# Editing an antibody Fv against a tail assembly chaperone

The target is the tail assembly chaperone from Emilbogenvirinae.

Target sequence (residues named without a prefix): MGTSFESLVSRAQKRNKGKNRKPFVLEIQDDDPITIAYPDAVKSMEYEAATTVREQIRILAGADYPRLMDLFRGEDISVVQILLTEMWDQWNDDSHDVPGGKEV

Starting Fv (H: for heavy, L: for light, each chain numbered sequentially): VH: EVQLVESGGGLVQPGRSLRLSCAASGFTFRKHDMHWVRQVPGKGLEWVSGINQFSDFTGYVKSVKGRFTISRDNAKNSLYLQMNSLRAEDTALYYCVKGPDPPFPSPSSFSWGQGTLVTVSS VL: DIQMTQSPSTLSASVGDRVTITCRASQSIGRYLAWYQQKPGKAPKFLIYKASKLERGTPSRFSGSGDGTEFSLTISSLQPDDFATYYCLEYLGLQWTFGQGTKVEIK

Here is the predicted structure of the unmutated complex.
Amino acid sequence: MGTSFESLVSRAQKRNKGKNRKPFVLEIQDDDPITIAYPDAVKSMEYEAATTVREQIRILAGADYPRLMDLFRGEDISVVQILLTEMWDQWNDDSHDVPGGKEV
Amino acid sequence: EVQLVESGGGLVQPGRSLRLSCAASGFTFRKHDMHWVRQVPGKGLEWVSGINQFSDFTGYVKSVKGRFTISRDNAKNSLYLQMNSLRAEDTALYYCVKGPDPPFPSPSSFSWGQGTLVTVSS
Amino acid sequence: DIQMTQSPSTLSASVGDRVTITCRASQSIGRYLAWYQQKPGKAPKFLIYKASKLERGTPSRFSGSGDGTEFSLTISSLQPDDFATYYCLEYLGLQWTFGQGTKVEIK
């Protein structure tokens, strides 16, 4: 008998328990925040295939991509690099290190 | 195991050029930002240059900007530093450094090579 | 550009002492601070990342703390192997900045 898809999902969820996979929230002064969801399997594969930083941002941001590009206009490139680092730092972090006493 | 092996150092006169190489193994090289850090013997550490995984962004300390060029070849797992118009103050031990960027899915940390010595003297 | 200021520059201590080294950033770097140990003739040895997380193999007597602009490295009970120079590194972006170092030497 074969492996069920539902079994794969359940086992993946157990393996990832404790990681902070909640959406990343970018707060913007005097404006609505931008919320970027942890990429699903398809977006993760697309992200891995990306060949530029701009493509990486587009894949993660989806519909918010134009708004992010407007925010980056006039800013040093390090802003983009830091944003990527912080998103993945959150999503790869174990619960013992970040969400312990914090409701998010 | 992460290994970073620098080469290409040596003794050169001021105004000359050298090309440093770093051969990387034991990790997925193409997914990591890479750096050159140098140290004058008996002195502190100085960041020299960095390059992101795609080579579409680079950075340099002010004293080398315009003279040094960082590059990488992801197919060969290699990092390079082209050093032109060398000066006496560029004399140092040059390290290849893998950053702790959150590479998917690695929990990896900083790794350093053993360094290659560059001596610039008249 | 971010400037990193370590203090003290030199610290004399005895085996068994509790030692604290501080590092201050000119602007907020979040928790993107690392600590390194270096002995003469050796490459720097990575101790702590993300301000407080111990690298694999770092003895538990080492601890780090801080967030934003103020950071410290503490050695709870100094051992003979701990006499060395210690550096902080901010790695918030692609450009890095080291502190100038703190030499811990035998009193």

Nothing here is measured in an assay: all structures and effects on binding are a model's predictions.

## The binder's CDR loops

Trial 1. If we introduce H:K31Y + H:F54A + H:F57Y, should we expect the binder to improve? The starting design has no reliable placement on the target, so its contacts are unknown.

Prediction: No, expect a decline. The variant cannot be placed reliably either, so no contact explains the cost of rearranging these aromatic side chains.

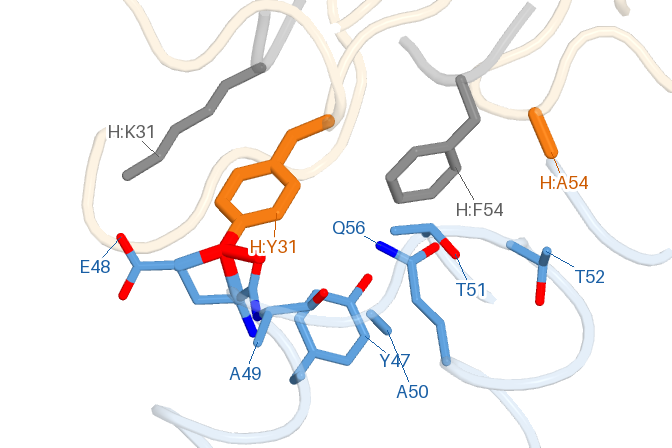
H:F54A and H:K31Y near target Tyr47 to Thr52 and Gln56, with old side chains gray, new ones orange and target residues blue. Dashes in these pictures mark polar contacts in a single prediction; only those that persist from model to model count as bonds in the text.

Trial 2. How is the thermodynamic favourability of binding affected by H:D56N + H:F104Y? Neither old residue has known partners.

Prediction: It goes down. CDR-H2 loses a negative charge and CDR-H3 gains a hydroxyl, but the pose is too uncertain to show which matters.

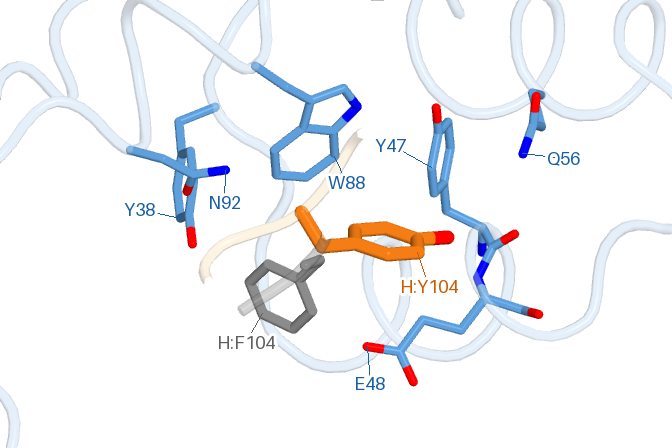
H:F104Y with target Tyr47, Glu48, Trp88 and Asn92.

Trial 3. Does H:F54S + H:F57Y + L:L94I improve complementarity with the target? What these CDR-H2 and CDR-L3 residues touch is unresolved.

Prediction: No, modelled binding worsens, again without a dependable pose. As in trial 1, removing the H:Phe54 ring is one possible cause.

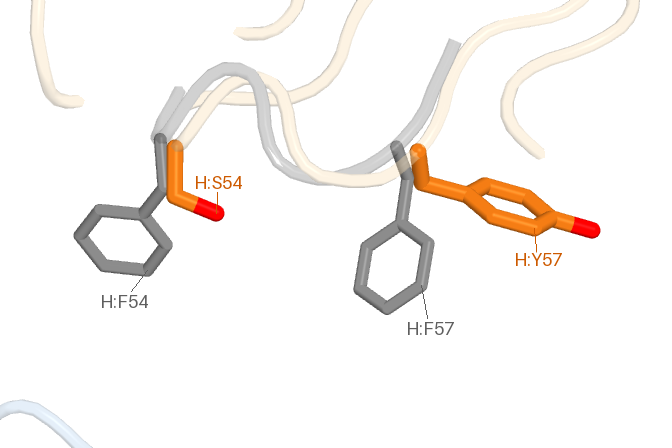
H:F54S and H:F57Y, with the old binder overlaid on the new pose and no target residue within drawing distance.

Trial 4. Could H:R30K + H:F57Y, two conservative edits at positions with unknown contacts, give the binder a tighter hold?

Prediction: No, the expected hold stays similar, and the starting design remains the current lead. The pose is still uncertain, but the result suggests that H:F57Y is not the main problem in trials 1 and 3.

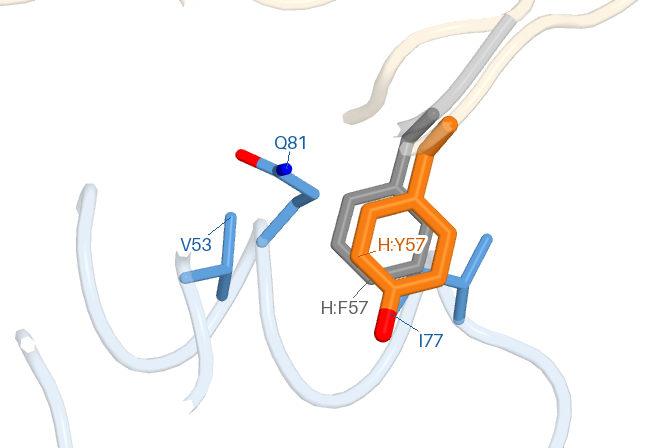
H:F57Y with target Val53, Ile77 and Gln81.

Trial 5. Should we expect improvement from H:D56E + L:Y32S? No contacts can be assigned to H:Asp56 in CDR-H2 or L:Tyr32 in CDR-L1.

Prediction: Yes, a large improvement is expected, and this becomes the current lead. A defined pose emerges, with H:Glu56 resting against Thr52 and Val53 and hydrogen bonding to the Val53 backbone. L:Ser32 grazes Thr85. Glutamate's extra methylene may supply the necessary reach, and serine may relieve crowding, but neither edit is tested alone.

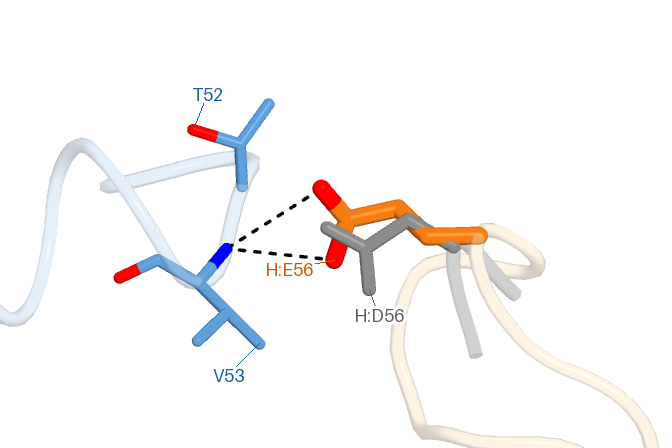
H:D56E with target Thr52 and Val53.

## CDR-H3 and the region around Asn92

Trial 6. What does H:N52G + H:D101S do to the favourability of binding? H:Asn52 brushes Val53, and H:Asp101 sits near the like-charged Asp89.

Prediction: It goes down sharply, and the pose becomes unreliable. Removing a charge repulsion would normally help, so the contacts do not explain this. Either old residue may support its loop's shape.

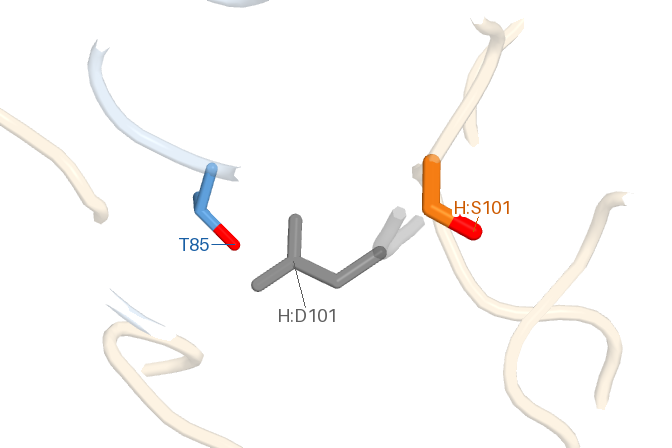
H:D101S with target Thr85.

Trial 7. Does H:S106R + H:P107R + L:E55G make the surfaces fit better? H:Ser106 lightly touches Asn92, H:Pro107 packs against it, and L:Glu55 has no consistent partner.

Prediction: No, modelled binding worsens. None of the new residues holds a contact. H:Pro103 trades Thr85 for Tyr47 and loses its backbone hydrogen bond to Asn92. The losses around Asn92 may outweigh a new salt bridge between L:Lys53 and Asp93.

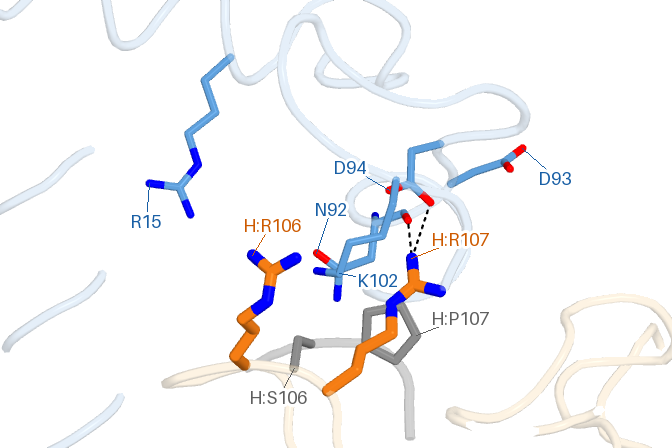
H:S106R and H:P107R with target Arg15, Asn92, Asp93, Asp94 and Lys102.

Trial 8. Could H:F104L + L:L92F tighten the binder's hold? H:Phe104 lies against Tyr47, Glu48 and Trp88, and L:Leu92 against Ile82.

Prediction: No, expect a much looser hold. The binder shifts, and although L:Phe92 still meets Ile82, H:Leu104 only skims Asn92. H:Pro103 moves from Thr85 to Tyr47, and H:Pro107 leaves Asn92. Leucine may fit poorly because it offers neither a broad ring nor a polar group, though the bulkier L:Phe92 could also drive the shift.

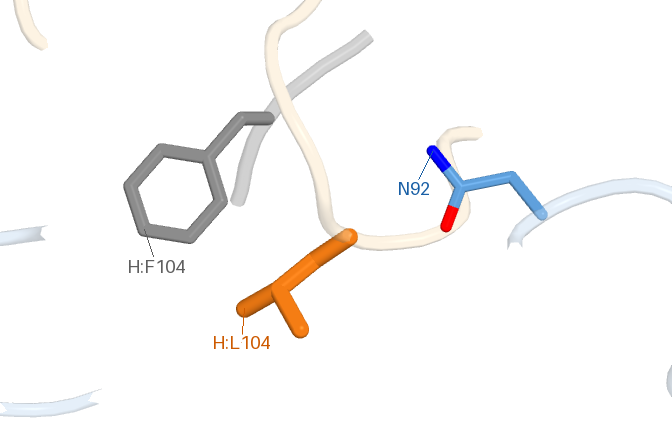
H:F104L with target Asn92, the old binder overlaid on the new pose.

## The Ala50 to Gln56 stretch and the Trp88 patch

Trial 9. If we introduce H:F54P + L:S52K + L:L92V, should the binder improve? H:Phe54 covers Ala50, Thr51, Thr52, Val53 and Gln56. L:Leu92 meets Ile82, while L:Ser52 has no lasting contact.

Prediction: No, expect a steep decline and no trustworthy pose. Proline probably cannot cover the same surface as the ring and may distort CDR-H2. The shorter L:Val92 could add to the loss.

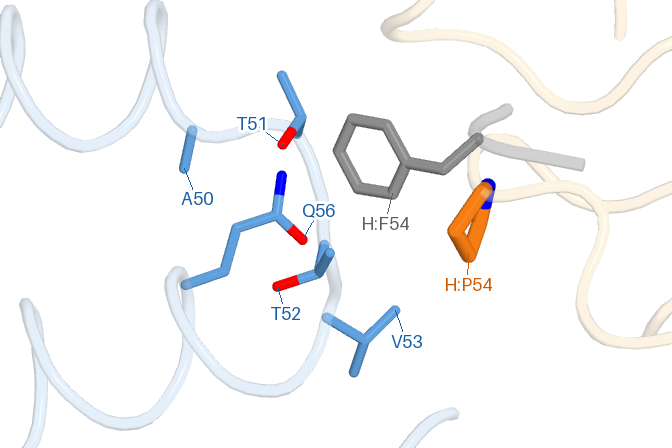
H:F54P with target Ala50 to Val53 and Gln56.

Trial 10. How does the favourability of binding respond to H:Q53Y + H:F104L + L:K53H? H:Gln53 just reaches Gln56, H:Phe104 contacts Tyr47, Glu48 and Trp88, and L:Lys53 has no regular partner.

Prediction: It falls greatly, and the binder's placement becomes uncertain. A second large decline involving H:F104L casts suspicion on that edit without isolating it.

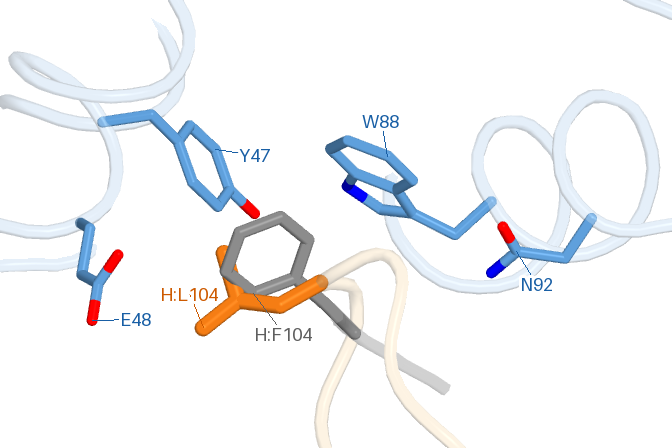
H:F104L with target Tyr47, Glu48, Trp88 and Asn92.

Trial 11. Does H:E56K + H:F57K + H:P103M improve complementarity? H:Glu56 touches Thr52 and bonds to the Val53 backbone, and H:Phe57 lies on Val53 and Ile77. H:Pro103 meets Thr85 and Trp88, with a backbone hydrogen bond to Asn92.

Prediction: No, computed binding is far worse, with no clear pose. Lysine's side chain cannot accept a hydrogen bond as glutamate's does, and a charge probably suits the nonpolar Val53 and Ile77 poorly. Losing proline may also loosen CDR-H3.

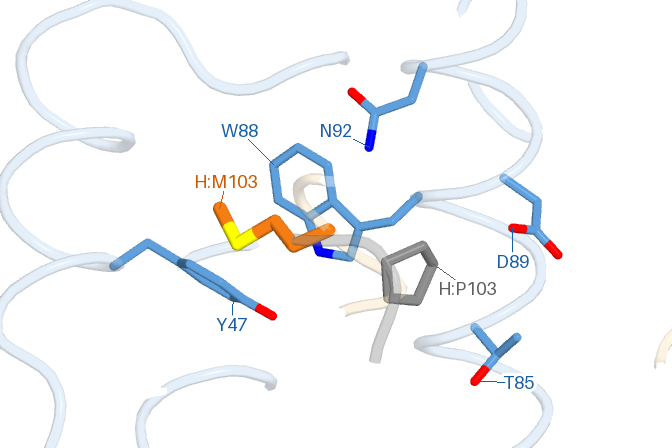
H:P103M with target Tyr47, Thr85, Trp88 and Asn92, the variant overlaid on the earlier pose.

Trial 12. Could H:F54W + H:P103A + L:L54M give a firmer grip? H:Phe54 spans Ala50 to Val53 and Gln56, H:Pro103 engages Thr85, Trp88 and Asn92, and L:Leu54 has no stable contact.

Prediction: No, the expected grip is far looser. H:Trp54 loses Val53, and H:Ala103 keeps only Trp88. H:Phe104 also comes off Tyr47 and Trp88, and H:Pro107 off Asn92. Alanine may support CDR-H3 less well, or the larger tryptophan may change how the binder sits.

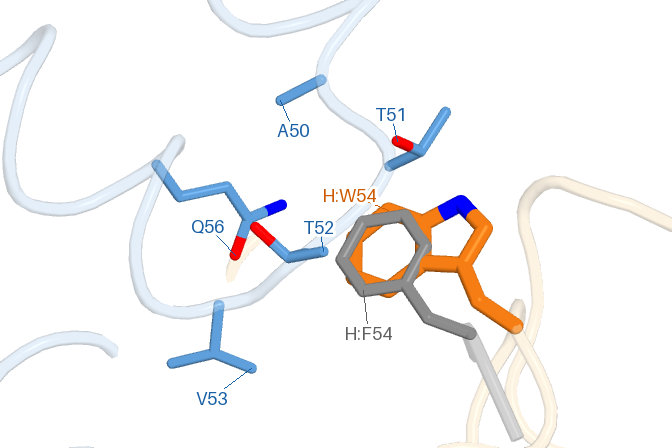
H:F54W with target Ala50 to Val53 and Gln56.

## The Gln81 to Asn92 helix and its surroundings

Trial 13. Should H:S55G + H:P102L + L:G93T be expected to improve the binder? Neither H:Ser55 nor H:Pro102 consistently touches the target, and L:Gly93 only brushes Gln81.

Prediction: Yes, improvement is expected, and all three edits enter the current lead. L:Thr93 settles against Gln81 and Ile82, and the L:Leu94 backbone gains a hydrogen bond to Gln81. These gains may outweigh H:Pro103 leaving Thr85 and H:Phe104 leaving Tyr47. H:Gly55 and H:Leu102 make no lasting contacts, but could contribute through loop shape.

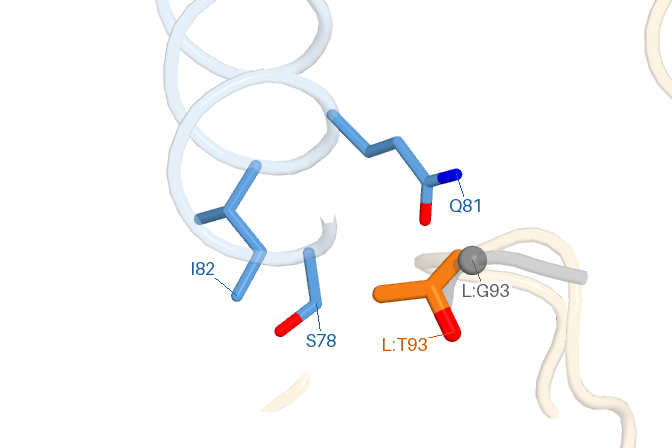
L:G93T with target Ser78, Gln81 and Ile82.

Trial 14. How is binding favourability affected by H:F54V + H:F104N + L:S52L? H:Phe54 still covers Ala50 to Val53 and Gln56, H:Phe104 rests on Trp88, and L:Ser52 has no settled partner.

Prediction: It goes down a long way. In a shifted pose, H:Val54 retains only Thr51, and H:Asn104 skims Tyr47, Trp88 and Asn92. H:Pro105 gains Trp88, but the backbone hydrogen bonds from H:Pro103 to Asn92 and L:Leu94 to Gln81 disappear. Valine seems too small to replace the ring.

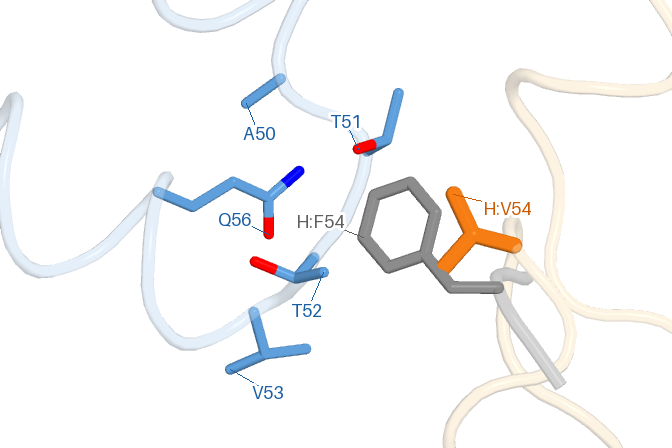
H:F54V with target Ala50 to Val53 and Gln56.

Trial 15. Does H:F104N + H:P107K + H:S108D improve the match to the target? H:Phe104 rests on Trp88, while H:Pro107 and H:Ser108 have no persistent contacts in the current lead.

Prediction: Yes, modelled binding improves, making this the current lead. The pose shifts and H:Asn104 hydrogen bonds to Glu48. H:Leu102 now packs against Leu84 and Trp88, with a backbone hydrogen bond to Asn92. H:Lys107 and H:Asp108 have no regular partners but may reshape the loop. Since H:F104N also appears in trial 14, its value probably depends on the accompanying residues.

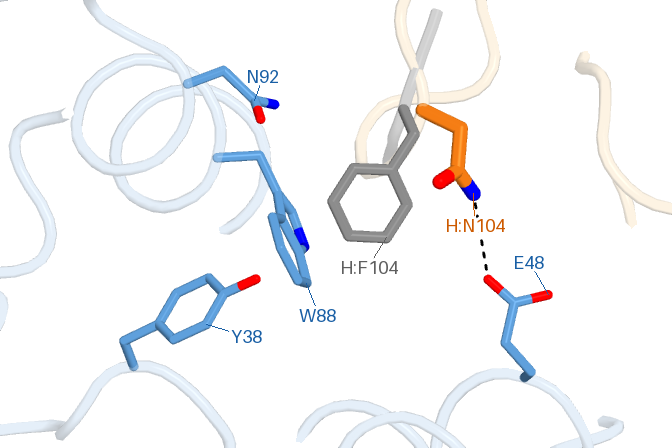
H:F104N with target Tyr38, Glu48, Trp88 and Asn92.

Trial 16. Could H:P103K + L:T93G strengthen the hold? H:Pro103 now lies against Tyr47 and Trp88, and L:Thr93 against Gln81 and Ile82.

Prediction: No, the computed hold stays similar, so neither edit is kept. H:Lys103 retains both aromatic partners and adds a salt bridge to Glu48 and a backbone hydrogen bond to Asn92. H:Pro105 gains Asp89, and H:Ser106 bonds to Asp93 and the Asn92 backbone. However, L:Gly93 merely grazes Gln81, and H:Leu102 loses Leu84, Trp88 and Asn92. Gains and losses appear to cancel.

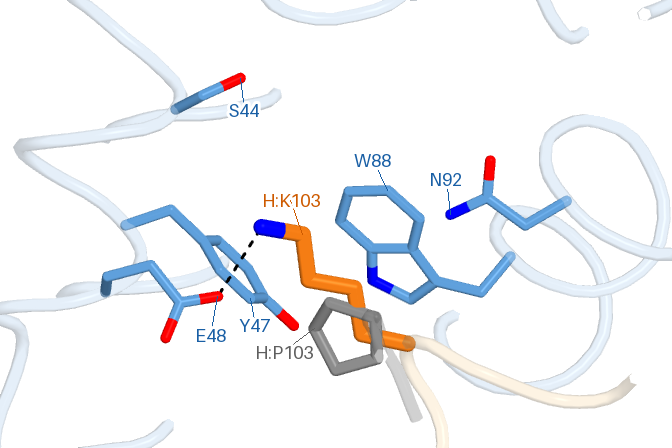
H:P103K with target Ser44, Tyr47, Glu48, Trp88 and Asn92.

Trial 17. If we make H:N52T + H:F54P + H:L102P, should we expect a better binder? H:Asn52 brushes Val53, H:Phe54 covers Ala50 to Val53 and Gln56, and H:Leu102 engages Leu84, Thr85, Trp88 and Asn92.

Prediction: No, expect a large decline and an unresolved pose. Prolines replace two extensively packed side chains, probably removing contact surface while constraining both loops.

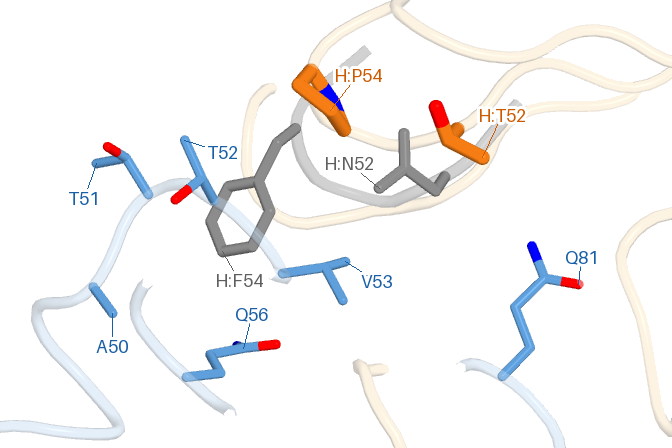
H:F54P and H:N52T with target Ala50 to Val53, Gln56 and Gln81.

Trial 18. What happens to binding favourability with H:R30L + H:N52D + H:P103W? H:Arg30 grazes Glu48, H:Asn52 grazes Val53, and H:Pro103 sits on Tyr47 and Trp88.

Prediction: It drops steeply. H:Trp103 adds Ser44 and a backbone hydrogen bond to Asn92, H:Pro105 gains Trp88, and H:Asp52 still brushes Val53. H:Lys107 forms a salt bridge with Asp94 but approaches the like-charged Lys19. Meanwhile H:Leu30 loses contact, H:Glu56 stops packing against Val53, and H:Leu102 leaves Leu84 and Trp88. The bulky tryptophan may displace more useful packing than it adds, though the other edits could share the blame.

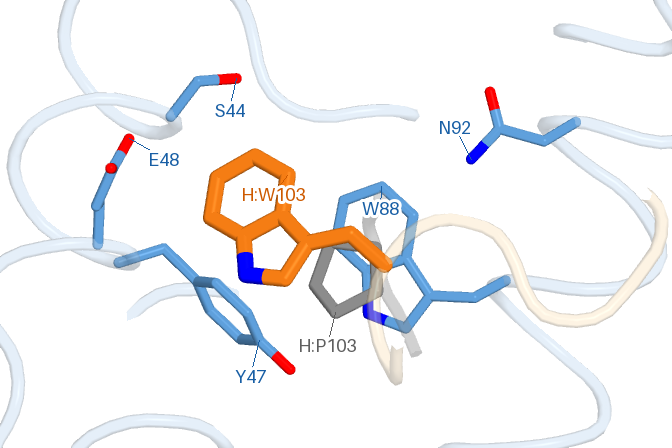
H:P103W with target Ser44, Tyr47, Glu48, Trp88 and Asn92.

## The whole interface

The best design overall comes from trial 15 and carries H:S55G + H:D56E + H:P102L + H:F104N + H:P107K + H:S108D + L:Y32S + L:G93T. It is predicted to bind far better than the start, with a confidently modelled interface.

Final Fv: VH: EVQLVESGGGLVQPGRSLRLSCAASGFTFRKHDMHWVRQVPGKGLEWVSGINQFGEFTGYVKSVKGRFTISRDNAKNSLYLQMNSLRAEDTALYYCVKGPDLPNPSKDSFSWGQGTLVTVSS VL: DIQMTQSPSTLSASVGDRVTITCRASQSIGRSLAWYQQKPGKAPKFLIYKASKLERGTPSRFSGSGDGTEFSLTISSLQPDDFATYYCLEYLTLQWTFGQGTKVEIK

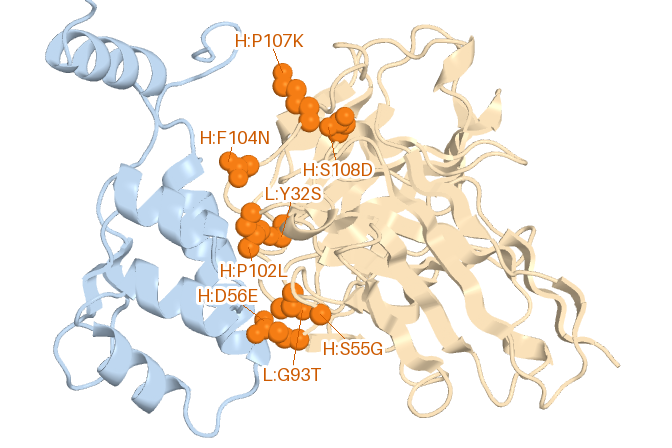
The final complex, with the target pale blue, the binder pale orange and side chains that differ from the start as orange spheres.

In CDR-H2, the predictions favour phenylalanine at H:54 across Ala50 to Val53 and Gln56, glutamate at H:56 reaching the Val53 backbone, and an aromatic ring at H:57 against Val53 and Ile77. H:Gln53 adds a hydrogen bond to Gln56.

Along the Gln81 to Asn92 helix, they favour moderately sized side chains that pack closely: H:Leu102 on Leu84, Thr85 and Trp88, H:Pro103 on Trp88 and nearby Tyr47, H:Pro105 on Asn92, L:Leu92 on Ile82 and Thr85, and L:Thr93 on Gln81 and Ile82. The target's acidic residues take polar or positive partners, with H:Asn104 and H:Lys31 at Glu48 and L:Lys50 at Asp89.

The predictions disfavour replacing H:Phe54 or H:Asn52, putting lysines at H:56 and H:57, placing leucine at H:104, and adding bulk that dislodges H:Leu102. Because every trial combines edits, these preferences are inferences from the overall pattern.